Engineer: The target is a DUF3088 domain-containing protein from the PVC group: MAARDQLFLLPPLFPDPRAGLGPYHCPECLQVEGLLAAFPFLRDRVEVRYVDFPRPRADVVALIGTENQSCPVLVFAGEPPAGFAAAGRAPSGRSFASGYAAIAAAFAAAHGTSLPHP

The starting antibody Fv, numbered sequentially along each chain, is: VH: QVQLVQSGAEVKKPGSSVKVSCKASGYTIIRYGMHWVRQAPGQGLEWIGWIFLLMDYAEYNEKFKGKATITADESTNTAYMELSSLRSEDTAVYYCARLGELSDDTYWGQGTLVTVSS VL: DIQMTQSPSTLSASVGDRVTITCRSSQSLKDDYDEDILEWYQQKPGKAPKLLIYKASNLKSGVPARFSGSGSGTEFTLTISSLQPDDFATYYCFQLVWDPGTFGQGTKVEVK

Here is the predicted structure of the unmutated complex.
Amino acid sequence: MAARDQLFLLPPLFPDPRAGLGPYHCPECLQVEGLLAAFPFLRDRVEVRYVDFPRPRADVVALIGTENQSCPVLVFAGEPPAGFAAAGRAPSGRSFASGYAAIAAAFAAAHGTSLPHP
Amino acid sequence: QVQLVQSGAEVKKPGSSVKVSCKASGYTIIRYGMHWVRQAPGQGLEWIGWIFLLMDYAEYNEKFKGKATITADESTNTAYMELSSLRSEDTAVYYCARLGELSDDTYWGQGTLVTVSS
Amino acid sequence: DIQMTQSPSTLSASVGDRVTITCRSSQSLKDDYDEDILEWYQQKPGKAPKLLIYKASNLKSGVPARFSGSGSGTEFTLTISSLQPDDFATYYCFQLVWDPGTFGQGTKVEVK
């Protein structure tokens, strides 16, 4: 049984100790939540995980290292989908897609979802 | 005009506790983080932790977990920090601050000297 | 925990001197948007710290233009272009990108 790709998001609401005023959402994480809402079957195909805002984001760091802990990020269980060229590669050898645009393209390639409108 | 006014100096015996107040005026504290910082005599600044009252969220430097408890009361627009099981090394000036690291919107209380002596 | 190291710890200077203070972090202070999130504070005895610089290089409104901040990633500099009598104080760098929030150990600028 193949492991699923892991999608790491910040929570829809979080306080930022650096900002004073709050609360916040991450705009790109919210865009990915919109894809999950539009294509609910994605929640059966990928493991959605929420991480707290402050660094280090330990669960992300454990997979792809401290240099790659920005959210949203999709960490592939194996190789990236065929035709998806924007994958990063971590020191661990894991491949990942960082940011909404890359994640949306990876979902389209792997799961047949929509592309971001140009 | 934003102002943070702290409670007066305290002289305490080892093993007792103290609760320092920080009354905010010129804004309502519910949606702004409040930080606590200490400075032992002749020493540098140490970050203790912070509270974001709207989400009932408090976070502490691990060094101060179990020592400090940070709370706030929206109805009185006041933040508090309680120090427990006081020891002589807890002697310091304690500051409250509204930090705005992403902007120049930063305000500090005047400091509260807590002296712990037998 | 992230380490924040300032140099020098103490600096003797005269009015008119160019003063340079460095802050080195053990982790990058870049946030998710590739912005350098570092503050510089000035503190005089018996007073609360006063913000000088935020986001590594942005001067707080009301701070004299002789103060400037520079650097990126793990190395940052506070510069006073021509030291004035009001500038004899202790200076701290501060970060909150990494938990826990961390001050540098401070740099005391004193009269030569």
């Amino acid at each position: 049984m193949a492991a699923r790709d892991q999608l790491f998001l910040l929570p829809p609401l979080f306080p930022d100790p650096r900002a004073g005023l709050g609360p916040y959402h991450c705009p790109e994480c919210l865009q990915v939540e919109g894809l999950l809402a539009a294509f609910p079957f994605l929640r059966d195909r990928v493991e959605v995980r929420y991480v707290d805002f402050p660094r280090p984001r330990a669960d992300v760091v454990a997979l792809i290292g401290t240099e790659n802990q920005s959210c949203p990020v999709l960490v592939f269980a194996g190789e990236p989908p065929a035709g998806f060229a924007a994958a990063g590669r971590a020191p661990s050898g894991r491949s990942f897609a960082s940011g909404y645009a890359a994640i949306a393209a990876a979902f389209a390639a792997a799961h047949g979802t929509s592309l971001p409108h140009p | 005009q934003v102002q943070l006014v702290q409670s007066g100096a305290e002289v305490k015996k080892p093993g007792s506790s103290v609760k320092v107040s920080c009354k905010a005026s010129g804004y309502t504290i519910i949606r702004y983080g409040m930080h606590w910082v200490r400075q032992a005599p002749g020493q540098g600044l140490e970050w203790i932790g912070w509270i974001f009252l709207l989400m009932d969220y408090a976070e502490y430097n691990e060094k101060f977990k179990g020592k400090a408890t940070i709370t706030a009361d929206e109805s009185t627009n006041t933040a508090y920090m309680e120090l427990s099981s006081l020891r002589s090394e807890d002697t310091a000036v304690y500051y409250c601050a509204r930090l705005g690291e992403l902007s120049d919107d930063t305000y500090w209380g005047q400091g509260t000297l807590v002296t712990v002596s037998s | 925990d992230i380490q924040m190291t300032q140099s020098p710890s103490t600096l003797s200077a005269s009015v008119g001197d160019r003063v340079t203070i460095t802050c080195r972090s053990s982790q990058s202070l870049k946030d998710d948007y590739d912005e350098d999130i570092l503050e510089w504070y000035q503190q005089k005895p018996g007073k609360a710290p006063k913000l000088l610089i935020y986001k590594a290089s942005n001067l707080k409104s009301g701070v004299p233009a002789r103060f400037s901040g520079s650097g990126s990633g793990t190395e940052f500099t506070l510069t006073i272009s021509s030291l004035q009598p009001d500038d004899f104080a202790t200076y701290y760098c501060f970060q909150l990108v990494w938990d826990p929030g961390t001050f540098g150990q401070g740099t005391k600028v004193e009269v030569k």

Analyst: All structures and shifts in binding here come from computation, not measurement.

Engineer: What does heavy-chain H35F do?

Analyst: It is computed to be unfavorable. His35 rests against target Pro17 and hydrogen-bonds to its backbone. Phenylalanine cannot form that bond and makes no lasting contact, which probably explains the loss.

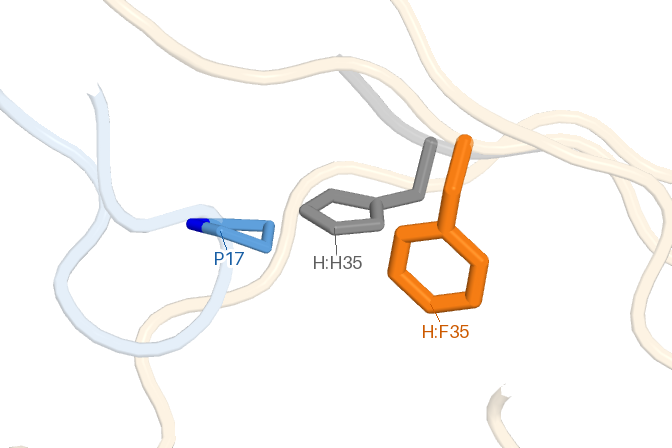
Heavy-chain H35F near target Pro17, with the old side chain gray, the new one orange and the target blue. Only one of the repeated predictions is pictured each time, with dashes for its possible hydrogen bonds; only those that persist from model to model count as bonds in the text.

Engineer: What about heavy-chain H35Y, F52Q and L99V with light-chain L96E?

Analyst: This mutant is computed to be strongly unfavorable. Heavy-chain Tyr35 loses the bond to target Pro17, and Val99 the backbone bond to target Gly20. Heavy-chain Phe52 lies against target Pro15, Gly22 and Pro23, whereas glutamine only grazes that loop. Light-chain Glu96 keeps leucine's contacts. No single replacement can be blamed.

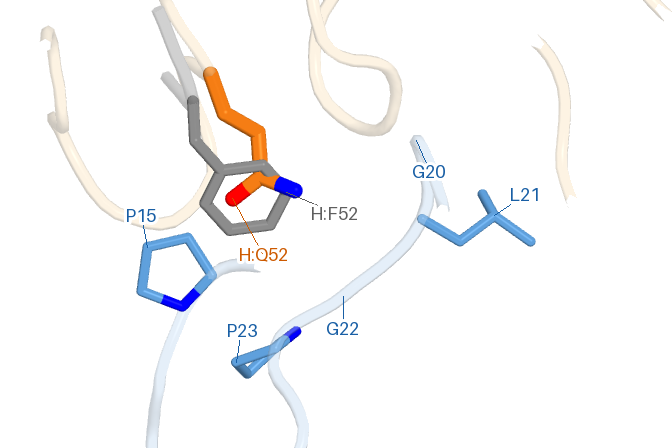
Heavy-chain F52Q with target Pro15, Gly22 and Pro23.

Engineer: And light-chain D32R?

Analyst: The computed effect is neutral, so the parent stays. Aspartate's salt bridges to target Arg55 and Arg57 and its hydrogen bond to Ser70 disappear, but arginine pairs with target Glu28, perhaps compensating.

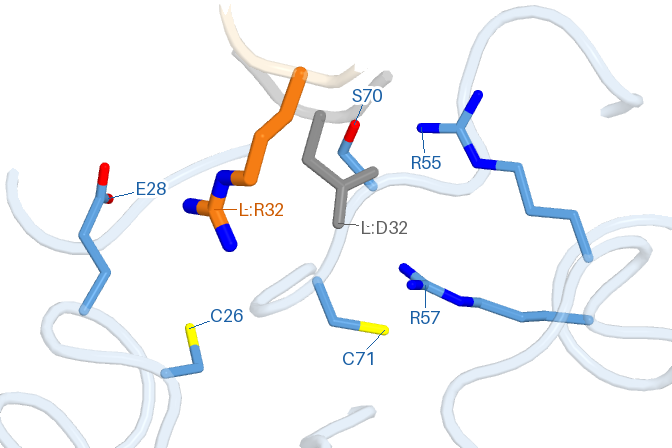
Light-chain D32R with target Glu28, Arg55, Arg57 and Ser70.

Engineer: How does light-chain V97F fare?

Analyst: It is computed to be favorable and becomes the parent. Valine hardly reaches target Arg55, while phenylalanine settles against it. Aromatic rings suit arginine's flat, charged end, which may outweigh the salt bridges lost from light-chain Asp31 and Asp32 to target Arg18 and Arg57, respectively.

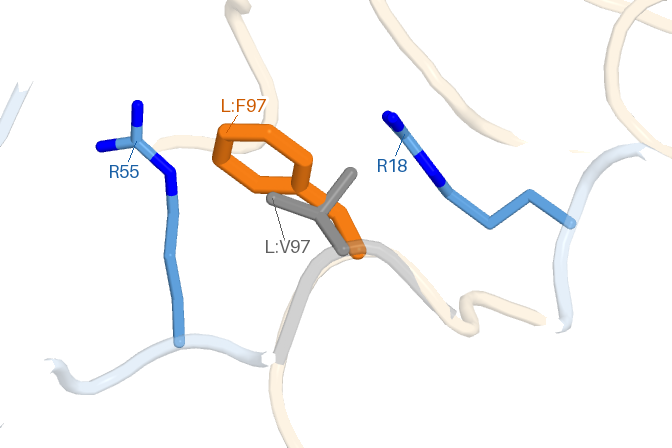
Light-chain V97F with target Arg18 and Arg55.

Engineer: What happens with light-chain D99T?

Analyst: Predicted binding is essentially unchanged, and the parent is kept. Either residue bonds to target Arg55 backbone to backbone, so the side chain probably matters little.

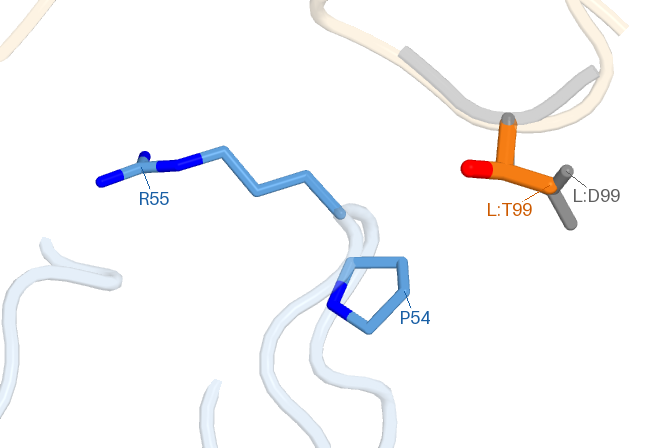
Light-chain D99T with target Pro54 and Arg55.

Engineer: And heavy-chain F52I?

Analyst: That replacement is computed to be strongly unfavorable. Isoleucine merely brushes the target loop where phenylalanine covers Pro15, Gly22 and Pro23, and heavy-chain Arg31 loses a hydrogen bond to target Gly22. This proline-rich surface seems to need a flat ring, beyond simple hydrophobicity.

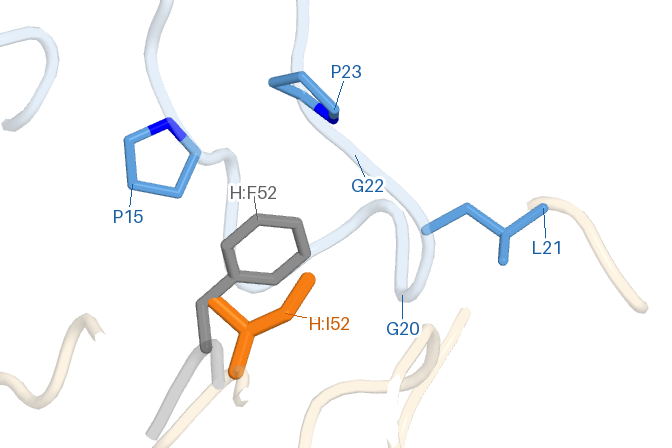
Heavy-chain F52I with target Pro15, Gly22 and Pro23.

Engineer: What of heavy-chain L99F and E101F with light-chain W98Y and D99T?

Analyst: Together they are computed to be favorable, and all carry forward. Light-chain Tyr98 keeps tryptophan's contacts with target Arg55 and Pro56 and adds a hydrogen bond to Gln69, while light-chain Thr99 gains target Pro54. The heavy-chain phenylalanines preserve the backbone bonds to target Gly20 and Arg18, and light-chain Asp31 regains its salt bridge. The added contacts may help, but individual credit is unclear.

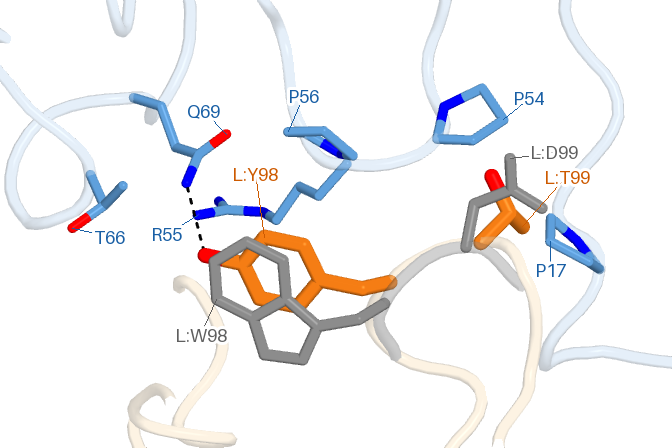
Light-chain W98Y and D99T with target Pro54, Arg55, Pro56 and Gln69.

Engineer: How about heavy-chain Y32F, F99M and L102F with light-chain F97W?

Analyst: The combination is computed to be unfavorable. Heavy-chain Phe32 and Met99 retain the old contacts, but Phe102 loses leucine's hold on target Ala19. Light-chain Trp97 additionally reaches target Arg18, which loses its bridge to light-chain Asp31. The extra bulk may fit poorly there.

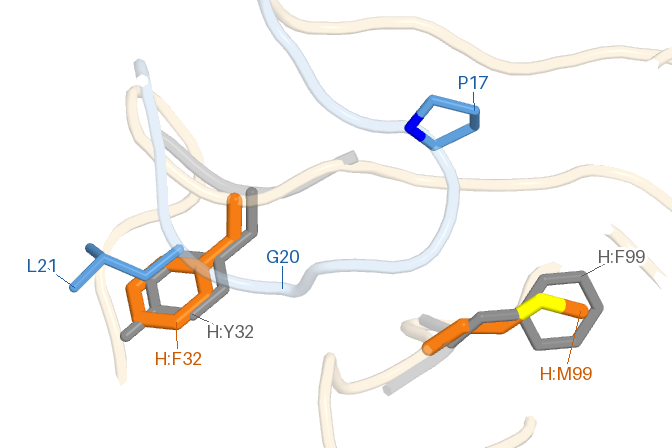
Heavy-chain F99M and Y32F with target Pro17, Gly20 and Leu21.

Engineer: And heavy-chain Y57W and F101L with light-chain L96R and F97L?

Analyst: The computed result is unfavorable. Heavy-chain Trp57 and Leu101 add target Asp52 and Ala19, respectively, light-chain Arg96 bonds to the target backbone at Pro17 and Arg18, and light-chain Leu97 still meets target Arg55. Although light-chain Thr99 leaves target Pro54, the contacts do not readily explain the decline.

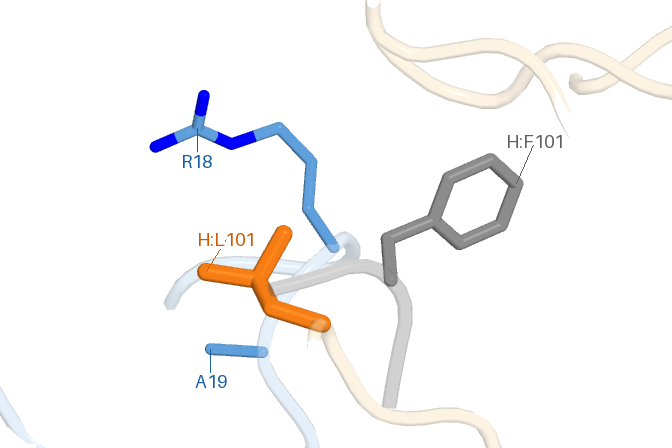
Heavy-chain F101L with target Arg18 and Ala19.

Engineer: What comes of heavy-chain L54I with light-chain I37F, L96F and Y98T?

Analyst: They are computed to be strongly unfavorable. In the parent, these positions touch target Pro23, Arg18, Pro17 and the patch around Arg55, respectively. The mutant cannot be reliably placed on the target, so its contacts offer no explanation.

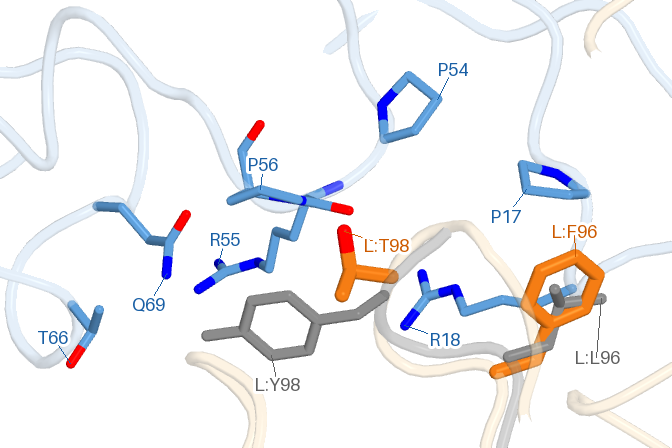
Light-chain Y98T and L96F, overlaid on the parent's pose, with target Pro17, Arg18, Arg55 and Gln69.

Engineer: What about heavy-chain R31W, H35I, F52W and L102K?

Analyst: This set is also computed to be strongly unfavorable. On the heavy chain, Trp31 loses the bonds to target Gly22, Ile35 loses target Pro17, and Trp52 retains only target Pro15, though Lys102 still meets target Ala19. Backbone bonds to target Gly20 vanish too, suggesting that the loop no longer seats properly.

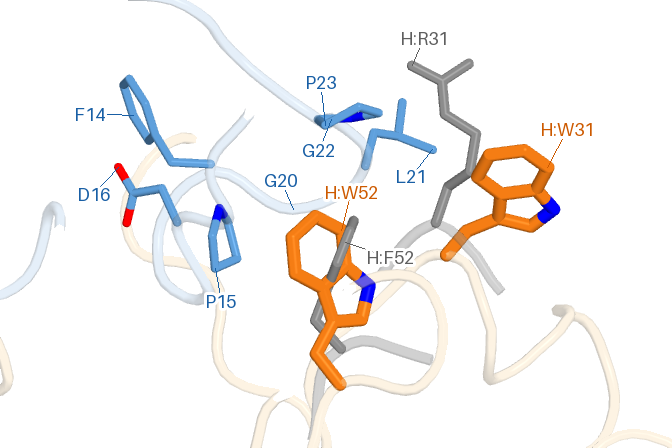
Heavy-chain F52W and R31W with target Pro15, Leu21, Gly22 and Pro23.

Engineer: And heavy-chain Y32F, L54V, Y57D and F101Q?

Analyst: Against the parent, that is computed to be unfavorable. Heavy-chain Phe32 and Gln101 keep the existing contacts, but the smaller Val54 and Asp57 scarcely reach target Pro23 and Pro15. Reduced cover over those prolines is a plausible cause.

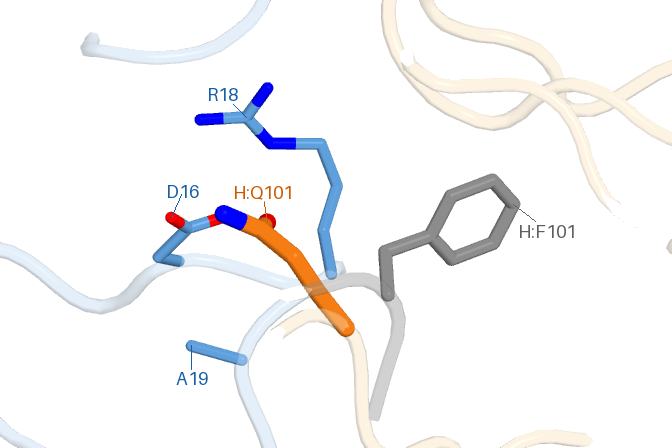
Heavy-chain F101Q with target Asp16, Arg18 and Ala19.

Engineer: How do heavy-chain A58T, G100D and T106D fare with light-chain I37L?

Analyst: This mutant is computed to be favorable and becomes the parent. Heavy-chain Asp100 rests against target Gly20, where glycine only skims the loop, while heavy-chain positions 58 and 106 make no lasting contact before or after. Light-chain Leu37 stays against target Arg18, whose salt bridge switches from light-chain Asp31 to Glu39. Added negative charge may suit this arginine-bearing site, though no replacement is tested alone.

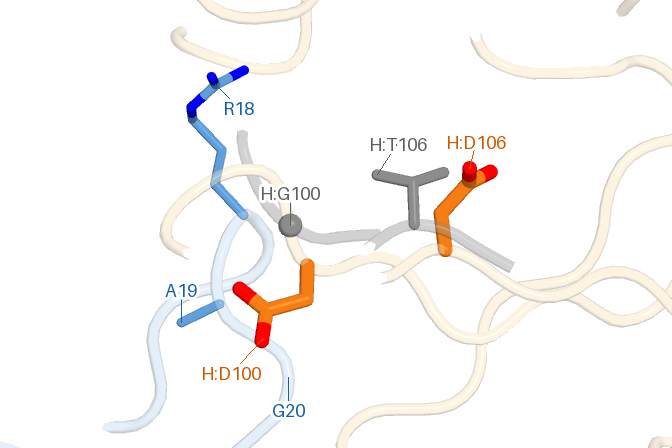
Heavy-chain G100D and T106D with target Arg18, Ala19 and Gly20.

Engineer: And heavy-chain T58A and F101Q with light-chain L37I and F97V?

Analyst: Those are computed to be unfavorable. Heavy-chain Ala58 remains out of contact, and Gln101 still holds target Arg18. Light-chain Ile37 and Val97 fall almost clear of target Arg18 and Arg55, which probably costs more than the polar contacts gained elsewhere return.

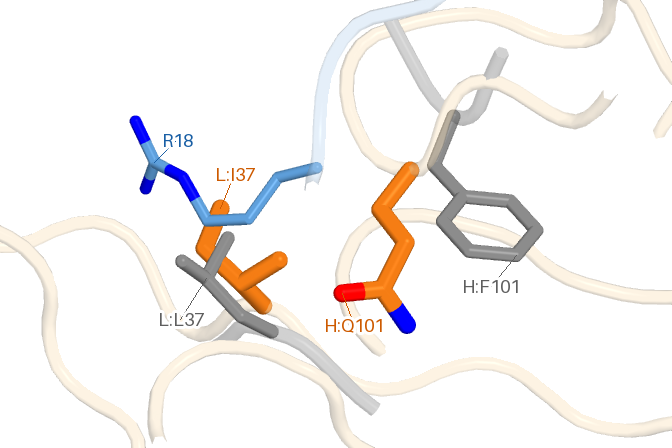
Heavy-chain F101Q and light-chain L37I with target Arg18.

Engineer: Which design is best overall?

Analyst: The current parent, with heavy-chain A58T, L99F, G100D, E101F and T106D and light-chain I37L, V97F, W98Y and D99T. It is computed to be far more favorable than the start, with a confidently modelled interface.

Its sequence is: VH: QVQLVQSGAEVKKPGSSVKVSCKASGYTIIRYGMHWVRQAPGQGLEWIGWIFLLMDYTEYNEKFKGKATITADESTNTAYMELSSLRSEDTAVYYCARFDFLSDDDYWGQGTLVTVSS VL: DIQMTQSPSTLSASVGDRVTITCRSSQSLKDDYDEDLLEWYQQKPGKAPKLLIYKASNLKSGVPARFSGSGSGTEFTLTISSLQPDDFATYYCFQLFYTPGTFGQGTKVEVK

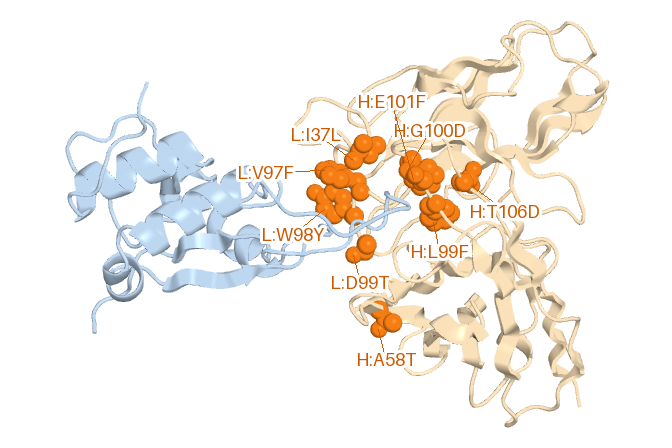
The final complex, with the target pale blue, the binder pale orange and side chains that differ from the start as orange spheres.

Engineer: What does this target want from a binder?

Analyst: The predictions favor a close grip on the target loop from Pro15 to Pro23. On the heavy chain, that means hydrogen-bonding His35, flat Phe52 and probably sizeable hydrophobic side chains at 54 and 57. Heavy-chain positions 31, 33, 99 and 101 supply backbone bonds, with phenylalanine at the last two in the best design.

On the light chain, they favor Phe97 against target Arg55 and, less certainly, Tyr98 reaching target Gln69, with Leu37 and an acidic partner beside target Arg18.

They argue against replacing heavy-chain His35 or Phe52 and, from combined replacements only, against changing light-chain Leu96 or shrinking the side chains that cover the target's prolines.